The starting design is an antibody Fv set against a DUF971 domain-containing protein from Chitinibacteraceae.

Target sequence: MNPVQLELTPKVLRVSWADLRAEFSFPQLRAECRCTECQAAWLQGEKPDIQPGLVVRDITLIGYYAIQLHFSDGHERGIFPWDYLYKLAINH

Starting design: VH: QVQLQESGPGLVKPSETLSLTCSISGVSRRLYRDSWIRQSPGKGLEWIGYIYSNRRTDYNPSLKSRLTISVDTSKNQFSLKITSVTAADTAVYYCASVILGENLVGLYWGQGTPVTVSS VL: EIVLTQSPATLSVSPGGRASLSCRASQSIDFFLSWYQQKPGQAPRLVIYGVSYRFTDISPRFSGSRSGTDFNLTISRMQSGDFAVYFCQQEFGGTATFGQGTKLEIK

Predicted complex (target, then binder):
């Protein structure tokens, strides 16, 4: 499910597919991180401490199928497959 | 149309440095992950490393002490250097890139360039 | 290091038949598994990414699946253009490895 457009603004990540357009706030993306570290924390009942003013500083492409988000809190392990972003968009 | 083309010497002497360039045309790159991959005769494919648009690198651990991958954005090129080469570095070298251009993520490969390490 | 072990090394299939190629990862790689096709003298061509998604213009005759750390590529109704060497590739954790390849040849 590769998107047709990707835009990083100061406040949101915009992702467009042929059939769906979505905006994700940076706190939302931080809360939805499913890297190994975040999944382990979630299983122990821990949630990330999302600071006011959290932003995504940078995006890197991971293969043909994912992006890595670099958050301003120093969390850089967040890999977000296009399929996962699509699922987040339709479940809102 | 997006094209990737490897260039560099096809013959390198042992102990010297292998140096290759990948030229990218047909796209203005917003985000990218540039890759080098090689294939030796009779062996499968071996990933060499990545360089990302933020200049972070990931290198194959077996090669990393001898590797440098870099990007020249003004020329829309990225490069590979492997120092202290041996016959084991003889291979066909491919460049590849995942590129976000104007509005699509695409995956592109070069045609490959053979490099022989020989006296 | 994550090792990908492909089997069989060579698979012979009659035209019109079905091929099933296996790739086993030495540890969990989540969905970070792709399949490449390579014909002599050509660069590898992406066929399947993210376990089961077909790359652009890849026939629905190609499908990928996963059971734990075991991954399969299935090609139905084999055509002449499908006989090639196939590699699996993983990209878990920021590094990448390829399997050693399966040669799919005409029976």
């Amino acid at each position: 499910m590769n998107p047709v457009q990707l835009e990083l603004t100061p406040k949101v990540l915009r992702v467009s597919w042929a059939d769906l357009r979505a905006e994700f706030s940076f706190p939302q993306l931080r809360a939805e991180c499913r890297c190994t570290e975040c999944q382990a924390a979630w299983l122990q009942g821990e949630k990330p401490d999302i600071q006011p003013g959290l932003v995504v500083r940078d995006i890197t492409l991971i293969g043909y199928y994912a992006i890595q988000l670099h958050f301003s809190d120093g969390h850089e392990r967040g890999i977000f497959p296009w399929d996962y972003l699509y699922k987040l968009a339709i479940n809102h | 149309q997006v094209q990737l083309q490897e260039s560099g010497p096809g013959l390198v002497k042992p102990s010297e440095t292998l140096s290759l360039t990948c030229s990218i045309s047909g796209v203005s790159r917003r985000l990218y992950r540039d890759s080098w991959i090689r294939q030796s005769p009779g062996k499968g494919l071996e990933w060499i490393g990545y360089i990302y648009s933020n200049r972070r690198t990931d290198y194959n651990p077996s090669l990393k002490s001898r590797l440098t991958i870099s990007v020249d954005t003004s020329k829309n090129q990225f490069s590979l250097k492997i120092t202290s080469v041996t016959a084991a570095d003889t291979a066909v070298y491919y460049c590849a890139s995942v590129i976000l251009g104007e509005n699509l993520v695409g995956l592109y490969w070069g045609q490959g360039t053979p490099v022989t390490v020989s006296s | 290091e994550i090792v990908l072990t492909q089997s069989p090394a060579t698979l012979s299939v009659s035209p019109g038949g079905r091929a099933s190629l296996s790739c086993r990862a030495s540890q969990s790689i989540d969905f970070f598994l792709s399949w490449y096709q390579q014909k002599p003298g050509q660069a590898p061509r992406l066929v399947i990414y993210g376990v089961s998604y077909r790359f652009t213009d890849i026939s629905p005759r190609f499908s990928g699946s996963r059971s734990g750390t075991d991954f399969n590529l299935t090609i139905s109704r084999m055509q002449s253009g499908d006989f090639a060497v196939y590699f699996c590739q993983q990209e878990f954790g920021g590094t990448a490895t390829f399997g050693q390849g399966t040669k799919l040849e005409i029976k």

Every structure and every verdict on binding here is computed, not measured. Numbering runs sequentially along each chain; binder residues carry VH or VL, and all others are the target's.

In CDR-H3, VH Val98, Leu100, Leu104 and Val105 cover a largely hydrophobic surface formed by the target's Val4, Leu6, Leu61, Gly63 and Trp82. CDR-H1 and CDR-H2 lie along the strand from Asp58 to Leu61, while VL gathers aromatic side chains around Tyr64 and Tyr65.

Round 1 makes VH V98N and L104D in CDR-H3, and the predicted effect is negative. VH Val98 rests against Leu61 and Gly63, and VH Leu104 against Val4. The variant cannot be placed reliably, but polar groups plausibly suit these greasy sites poorly.

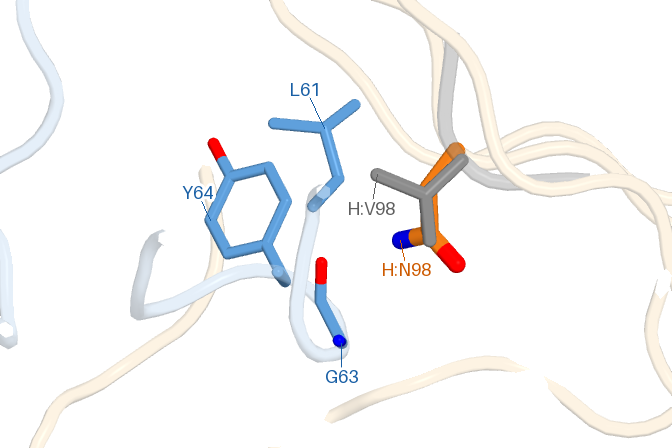
VH V98N beside Leu61, Gly63 and Tyr64, with the old side chain gray, the new one orange and target residues blue. The close-ups each come from a single predicted structure, whose polar contacts are dashed; only those that persist from model to model count as bonds in the text.

With VH L31F and L100F, round 2 is expected to give a stronger binder. In CDR-H1, VH Phe31 keeps Ile59 and Leu61 and adds Leu6 and Leu8. VH Phe100 extends beyond Leu6 to Pro3, Leu61 and Trp82. The VH Glu102 backbone gains a hydrogen bond to Gln5, while VH Arg30 loses its bond to the Leu6 backbone. The larger rings probably fill this hydrophobic surface better, and both enter the working design.

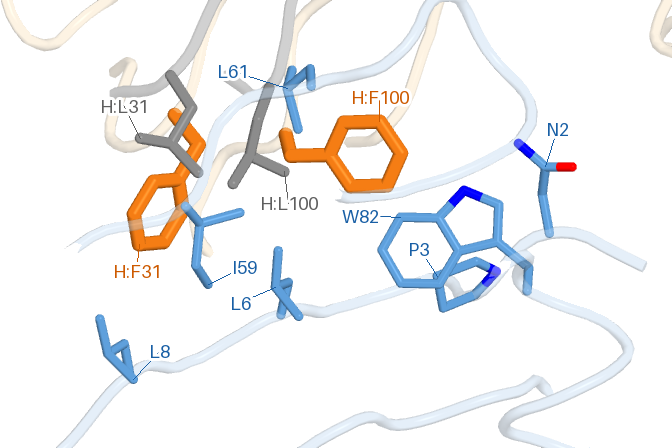
VH L31F and L100F among Pro3, Leu6, Leu8, Ile59, Leu61 and Trp82.

Round 3, VH G106A, is expected to hurt badly. This CDR-H3 glycine only grazes Tyr64, and the alanine version has no dependable binding geometry. There may be no room for a methyl group, or the loop may need glycine's backbone freedom.

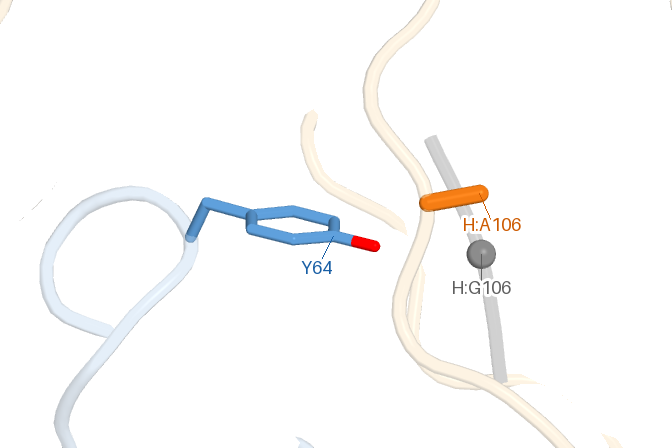
VH G106A next to Tyr64.

Round 4 pairs VH F100L with VL G50A, for a negative predicted effect. VH Leu100 retains Leu6 but gives up Pro3, Leu61 and Trp82, and the neighboring hydrogen bond to Gln5 disappears. VL Ala50 in CDR-L2 now meets Tyr65, apparently too little to compensate.

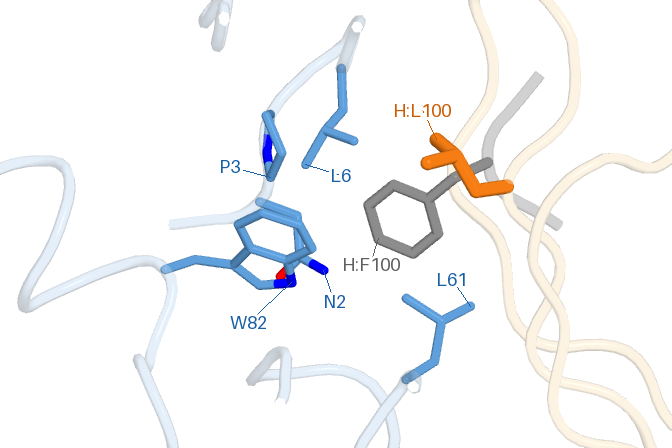
VH F100L with Pro3, Leu6, Leu61 and Trp82.

VH F31V and F100I follow in round 5, and the result is expected to be a much weaker binder. Both rings spanning Leu6 and Leu61 are gone, and no trustworthy pose emerges. Smaller, beta-branched side chains probably cannot cover the same ground.

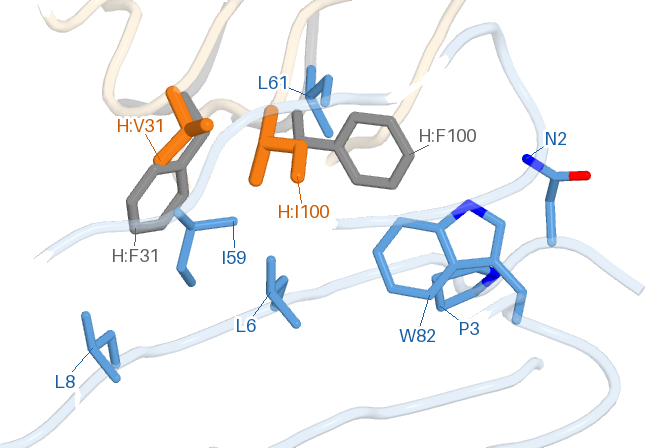
VH F31V and F100I near Leu6, Leu8, Ile59, Leu61 and Trp82.

In round 6, VH N103F joins VL Y49M and F55I, and the predicted effect is strongly negative. VH Asn103 only brushes Val4, but framework residue VL Tyr49 hydrogen-bonds to Asn2 and lies against Tyr64 and Tyr65, with VL Phe55 also on Tyr64. The new contacts are uncertain, so the lost VL rings are only suspects.

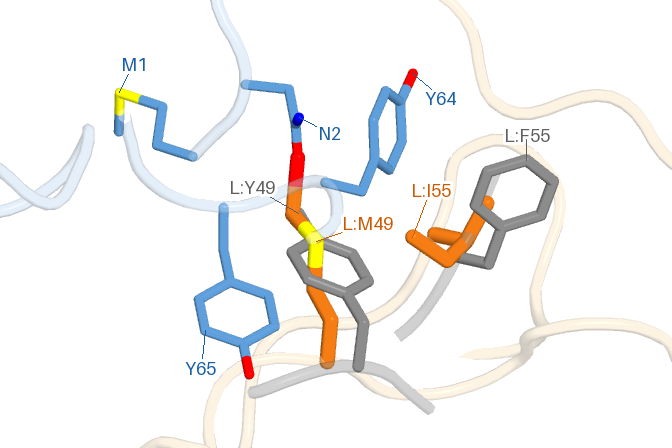
VL Y49M and F55I beside Asn2, Tyr64 and Tyr65.

Round 7 brings VL Y49L and E91Y, together expected to hurt greatly. They remove the hydroxyl available to Asn2 and the CDR-L3 carboxylate that hydrogen-bonds to Tyr65. A bulky VL Tyr91 might also crowd the site, though the modelled complex is too uncertain to tell.

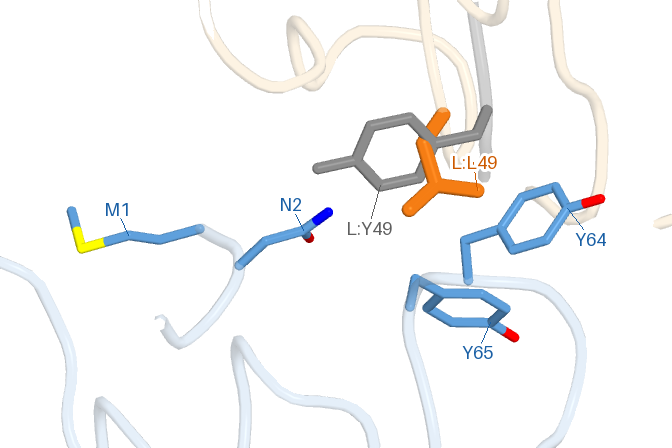
VL Y49L facing Asn2, Tyr64 and Tyr65.

Round 8 combines VL F31G, Y49L and Y53H, and a far weaker binder is expected. VL Phe31 in CDR-L1 lies on Tyr65 and Pro81, whereas glycine hardly reaches Tyr65. VL Leu49 keeps both target tyrosines but loses Asn2, and VL His53 in CDR-L2 drops the hydrogen bond to Asp83. Thinner packing and lost polar contacts may share the blame.

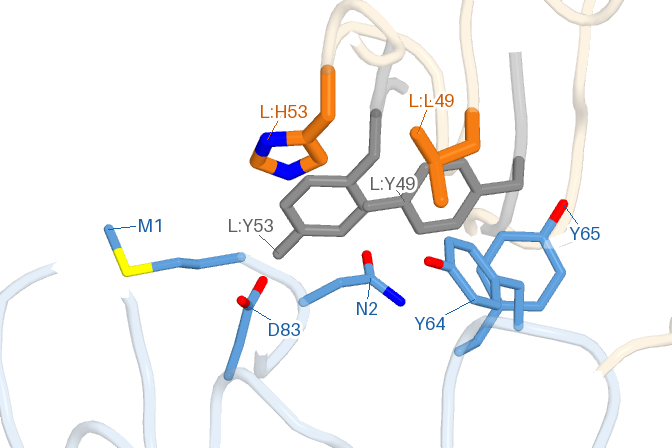
VL Y49L and Y53H with Asn2, Tyr64, Tyr65 and Asp83.

For VH Y52D with VL S34F in round 9, the predicted effect is sharply negative. VH Tyr52 in CDR-H2 covers Thr60, while VL Ser34 sits at the fringe of Tyr65. With no reliable pose, two guesses remain: aspartate sheds packing and brings negative charge near Asp58, or phenylalanine overfills a small space.

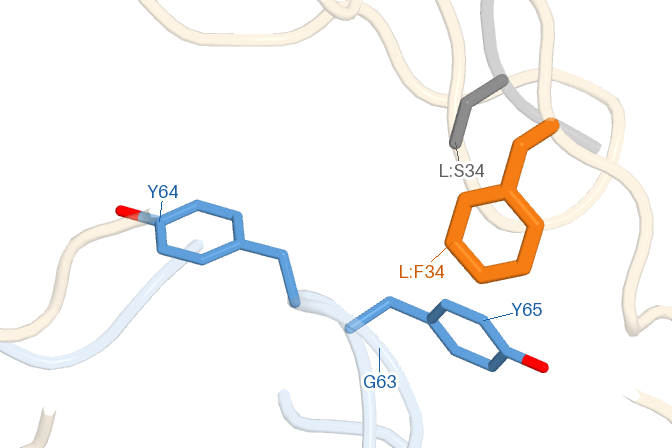
VL S34F near Gly63, Tyr64 and Tyr65.

Round 10 tests VL F55I alone, and the swap is expected to hurt. Isoleucine at this CDR-L2 position still touches Tyr64, and VH Arg56 even gains a hydrogen bond to Thr60. The contacts alone do not explain the decline; a flat ring may simply fit Tyr64 better.

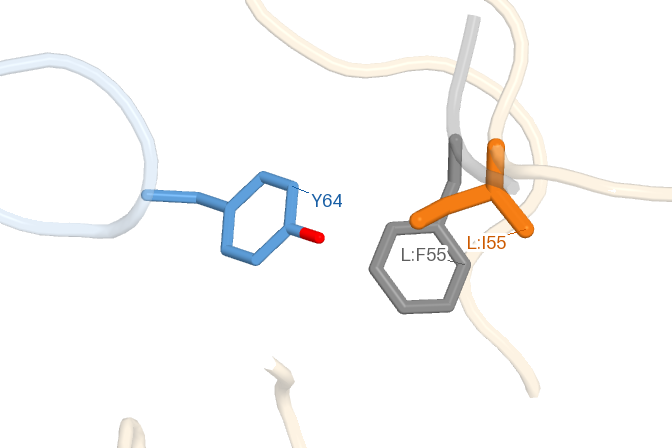
VL F55I against Tyr64.

VH R33E and V98F, in round 11, are expected to make a much weaker binder. VH Arg33 in CDR-H1 skirts Leu61, Ile62 and Gly63, and VH Val98 sits directly on Leu61 and Gly63. The variant finds no convincing placement, which could reflect the reversed charge, the added bulk or both.

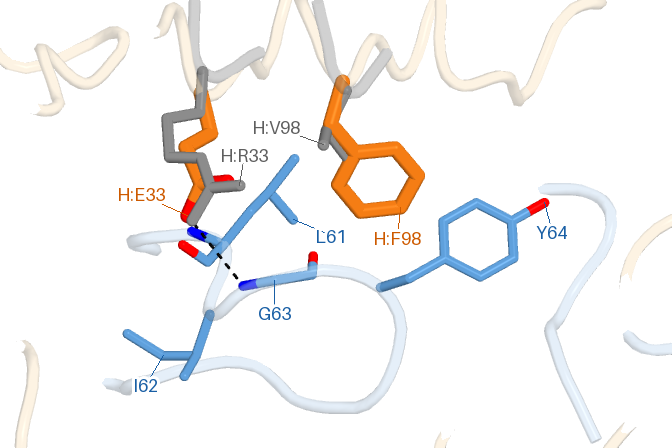
VH R33E and V98F along Leu61, Ile62, Gly63 and Tyr64.

Round 12 makes VL L33D and F55V, with a negative predicted effect. VL position 33 stays marginal to Tyr65, while VL Val55 loses steady contact with Tyr64, which VL Leu46 now touches. Valine seems too short, and aspartate at a normally buried position may also unsettle CDR-L1.

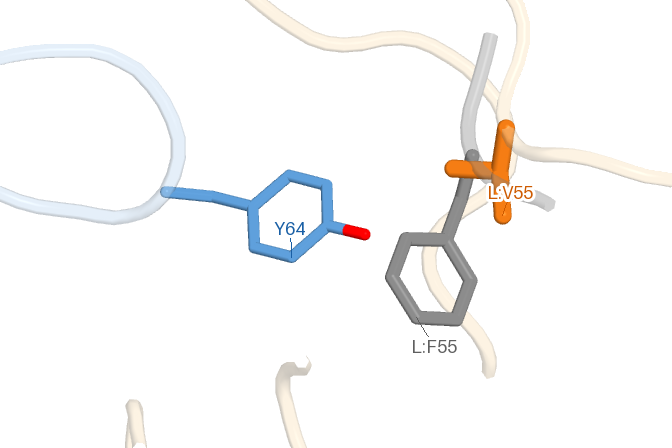
VL F55V beside Tyr64.

Round 13, VH V105F, is expected to help greatly. The CDR-H3 valine touches Val4 and Tyr64; phenylalanine keeps Tyr64 and trades Val4 for Asn2, Pro3 and Trp82. Meanwhile VH Phe100 picks up Val4 and Gln5, and VH Leu104 forms a backbone-to-backbone hydrogen bond with Val4. The ring appears to fill an aromatic niche and seat the loop along the target's N-terminal strand. The working design takes this swap.

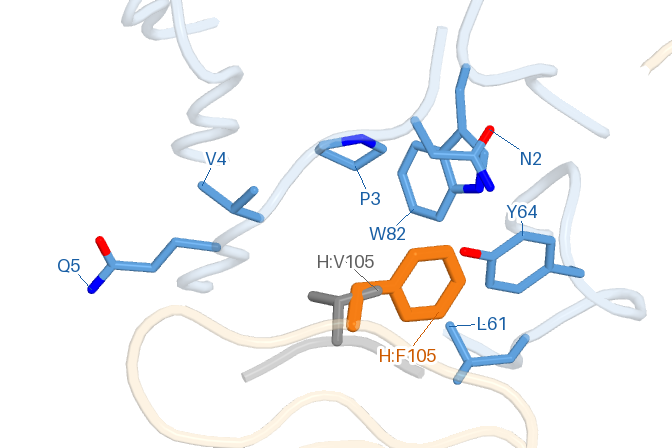
VH V105F among Asn2, Pro3, Val4, Tyr64 and Trp82.

Round 14 introduces VH Y32M, N54Y and F100Y, and the predicted effect is strongly negative. VH position 32 remains peripheral to Leu61. VH Tyr54 touches Asp58 without asparagine's hydrogen bond, VH Tyr100 loses Val4 and Gln5, and VH Val98 slips off Gly63. A hydroxyl may be unwelcome in the hydrophobic patch, but no swap is isolated.

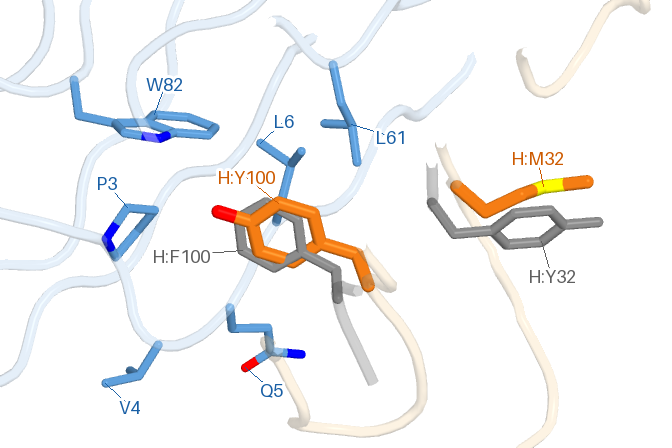
VH F100Y and Y32M with Pro3, Val4, Gln5, Leu6, Leu61 and Trp82.

With VH Y32D and VL E91H, the round 15 design is expected to be a far weaker binder. VL His91 exchanges the Tyr65 hydrogen bond for contact with Ile62, VL Phe31 leaves Pro81, and VL Tyr53 gains Tyr65. VH Asp32 scarcely meets Leu61, like the tyrosine before it, so any cost there may lie in the shape of CDR-H1.

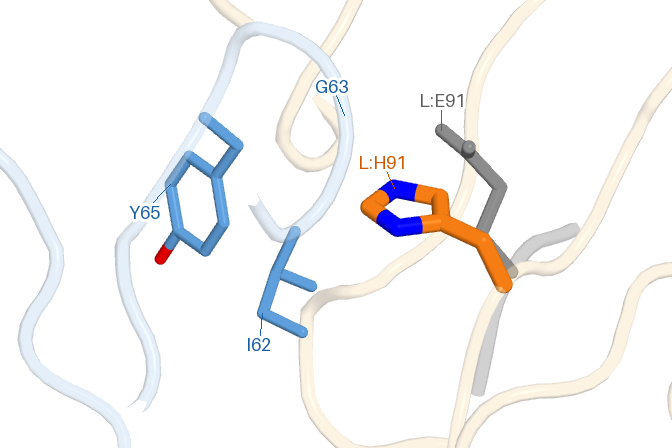
VL E91H near Ile62, Gly63 and Tyr65.

Round 16 combines VH N54H and N103W with VL F32L, and the predicted effect is positive. VH His54 stays against Asp58 but moves its hydrogen bond to Thr60. Where asparagine made only glancing contact, VH Trp103 spreads over Val4, Gln5, Ser16 and Arg21. VL Leu32 keeps Ile62 and Tyr65 and releases Ile79. The broad indole may outweigh that loss, though credit belongs to the trio, which is carried forward. VL Glu91 also loses its bond to Tyr65 and VL Phe31 its contact with Pro81, so neither interaction looks essential.

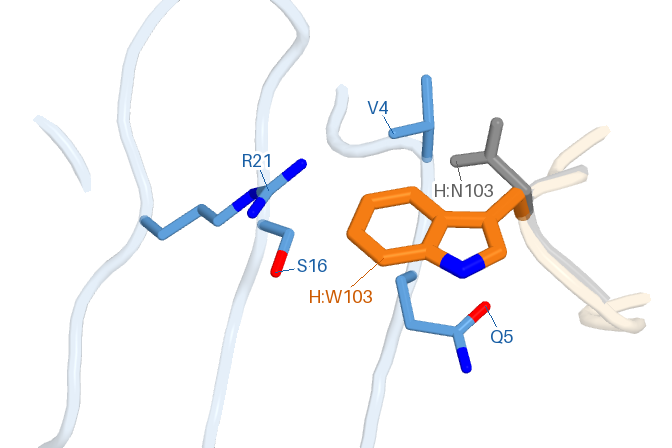
VH N103W across Val4, Gln5, Ser16 and Arg21.

The best design overall carries VH L31F, N54H, L100F, N103W and V105F with VL F32L, and is expected to be a far stronger binder than the start.

Final design: VH: QVQLQESGPGLVKPSETLSLTCSISGVSRRFYRDSWIRQSPGKGLEWIGYIYSHRRTDYNPSLKSRLTISVDTSKNQFSLKITSVTAADTAVYYCASVIFGEWLFGLYWGQGTPVTVSS VL: EIVLTQSPATLSVSPGGRASLSCRASQSIDFLLSWYQQKPGQAPRLVIYGVSYRFTDISPRFSGSRSGTDFNLTISRMQSGDFAVYFCQQEFGGTATFGQGTKLEIK

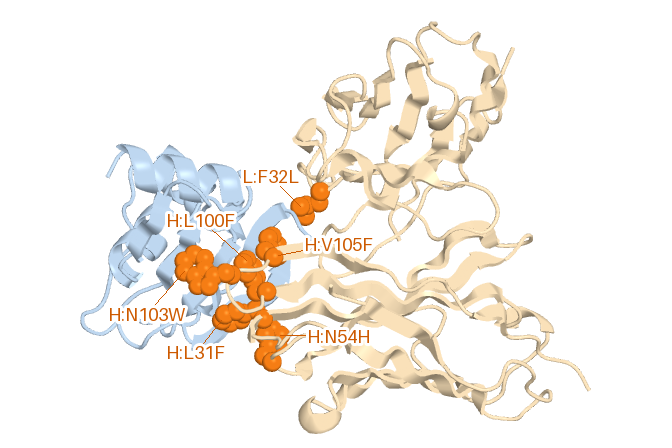
The final complex, with the target pale blue, the binder pale orange and side chains that differ from the start as orange spheres.

Against this target, the predictions favor large nonpolar rings on the surface formed by Pro3, Leu6, Ile59, Leu61, Tyr64 and Trp82. The clearest case is VH Phe105, followed by VH Phe31 and Phe100 as a pair. At the edges, VH Trp103 and a hydrogen-bonding VH His54 are favored as part of a group. Around Tyr64 and Tyr65, the predictions prefer a ring at VL 55 and, less directly, tyrosines at VL 49 and 53 that also bond to Asn2 and Asp83; leucine serves at VL 32.

They disfavor enlarging VH Gly106 or making VL Phe55 aliphatic. On the evidence of combined swaps only, they also argue against shrinking VH Phe31 or Phe100, adding a hydroxyl to the latter, making VH Val98 polar or bulky, and putting aspartate in place of hydrophobic or aromatic loop residues.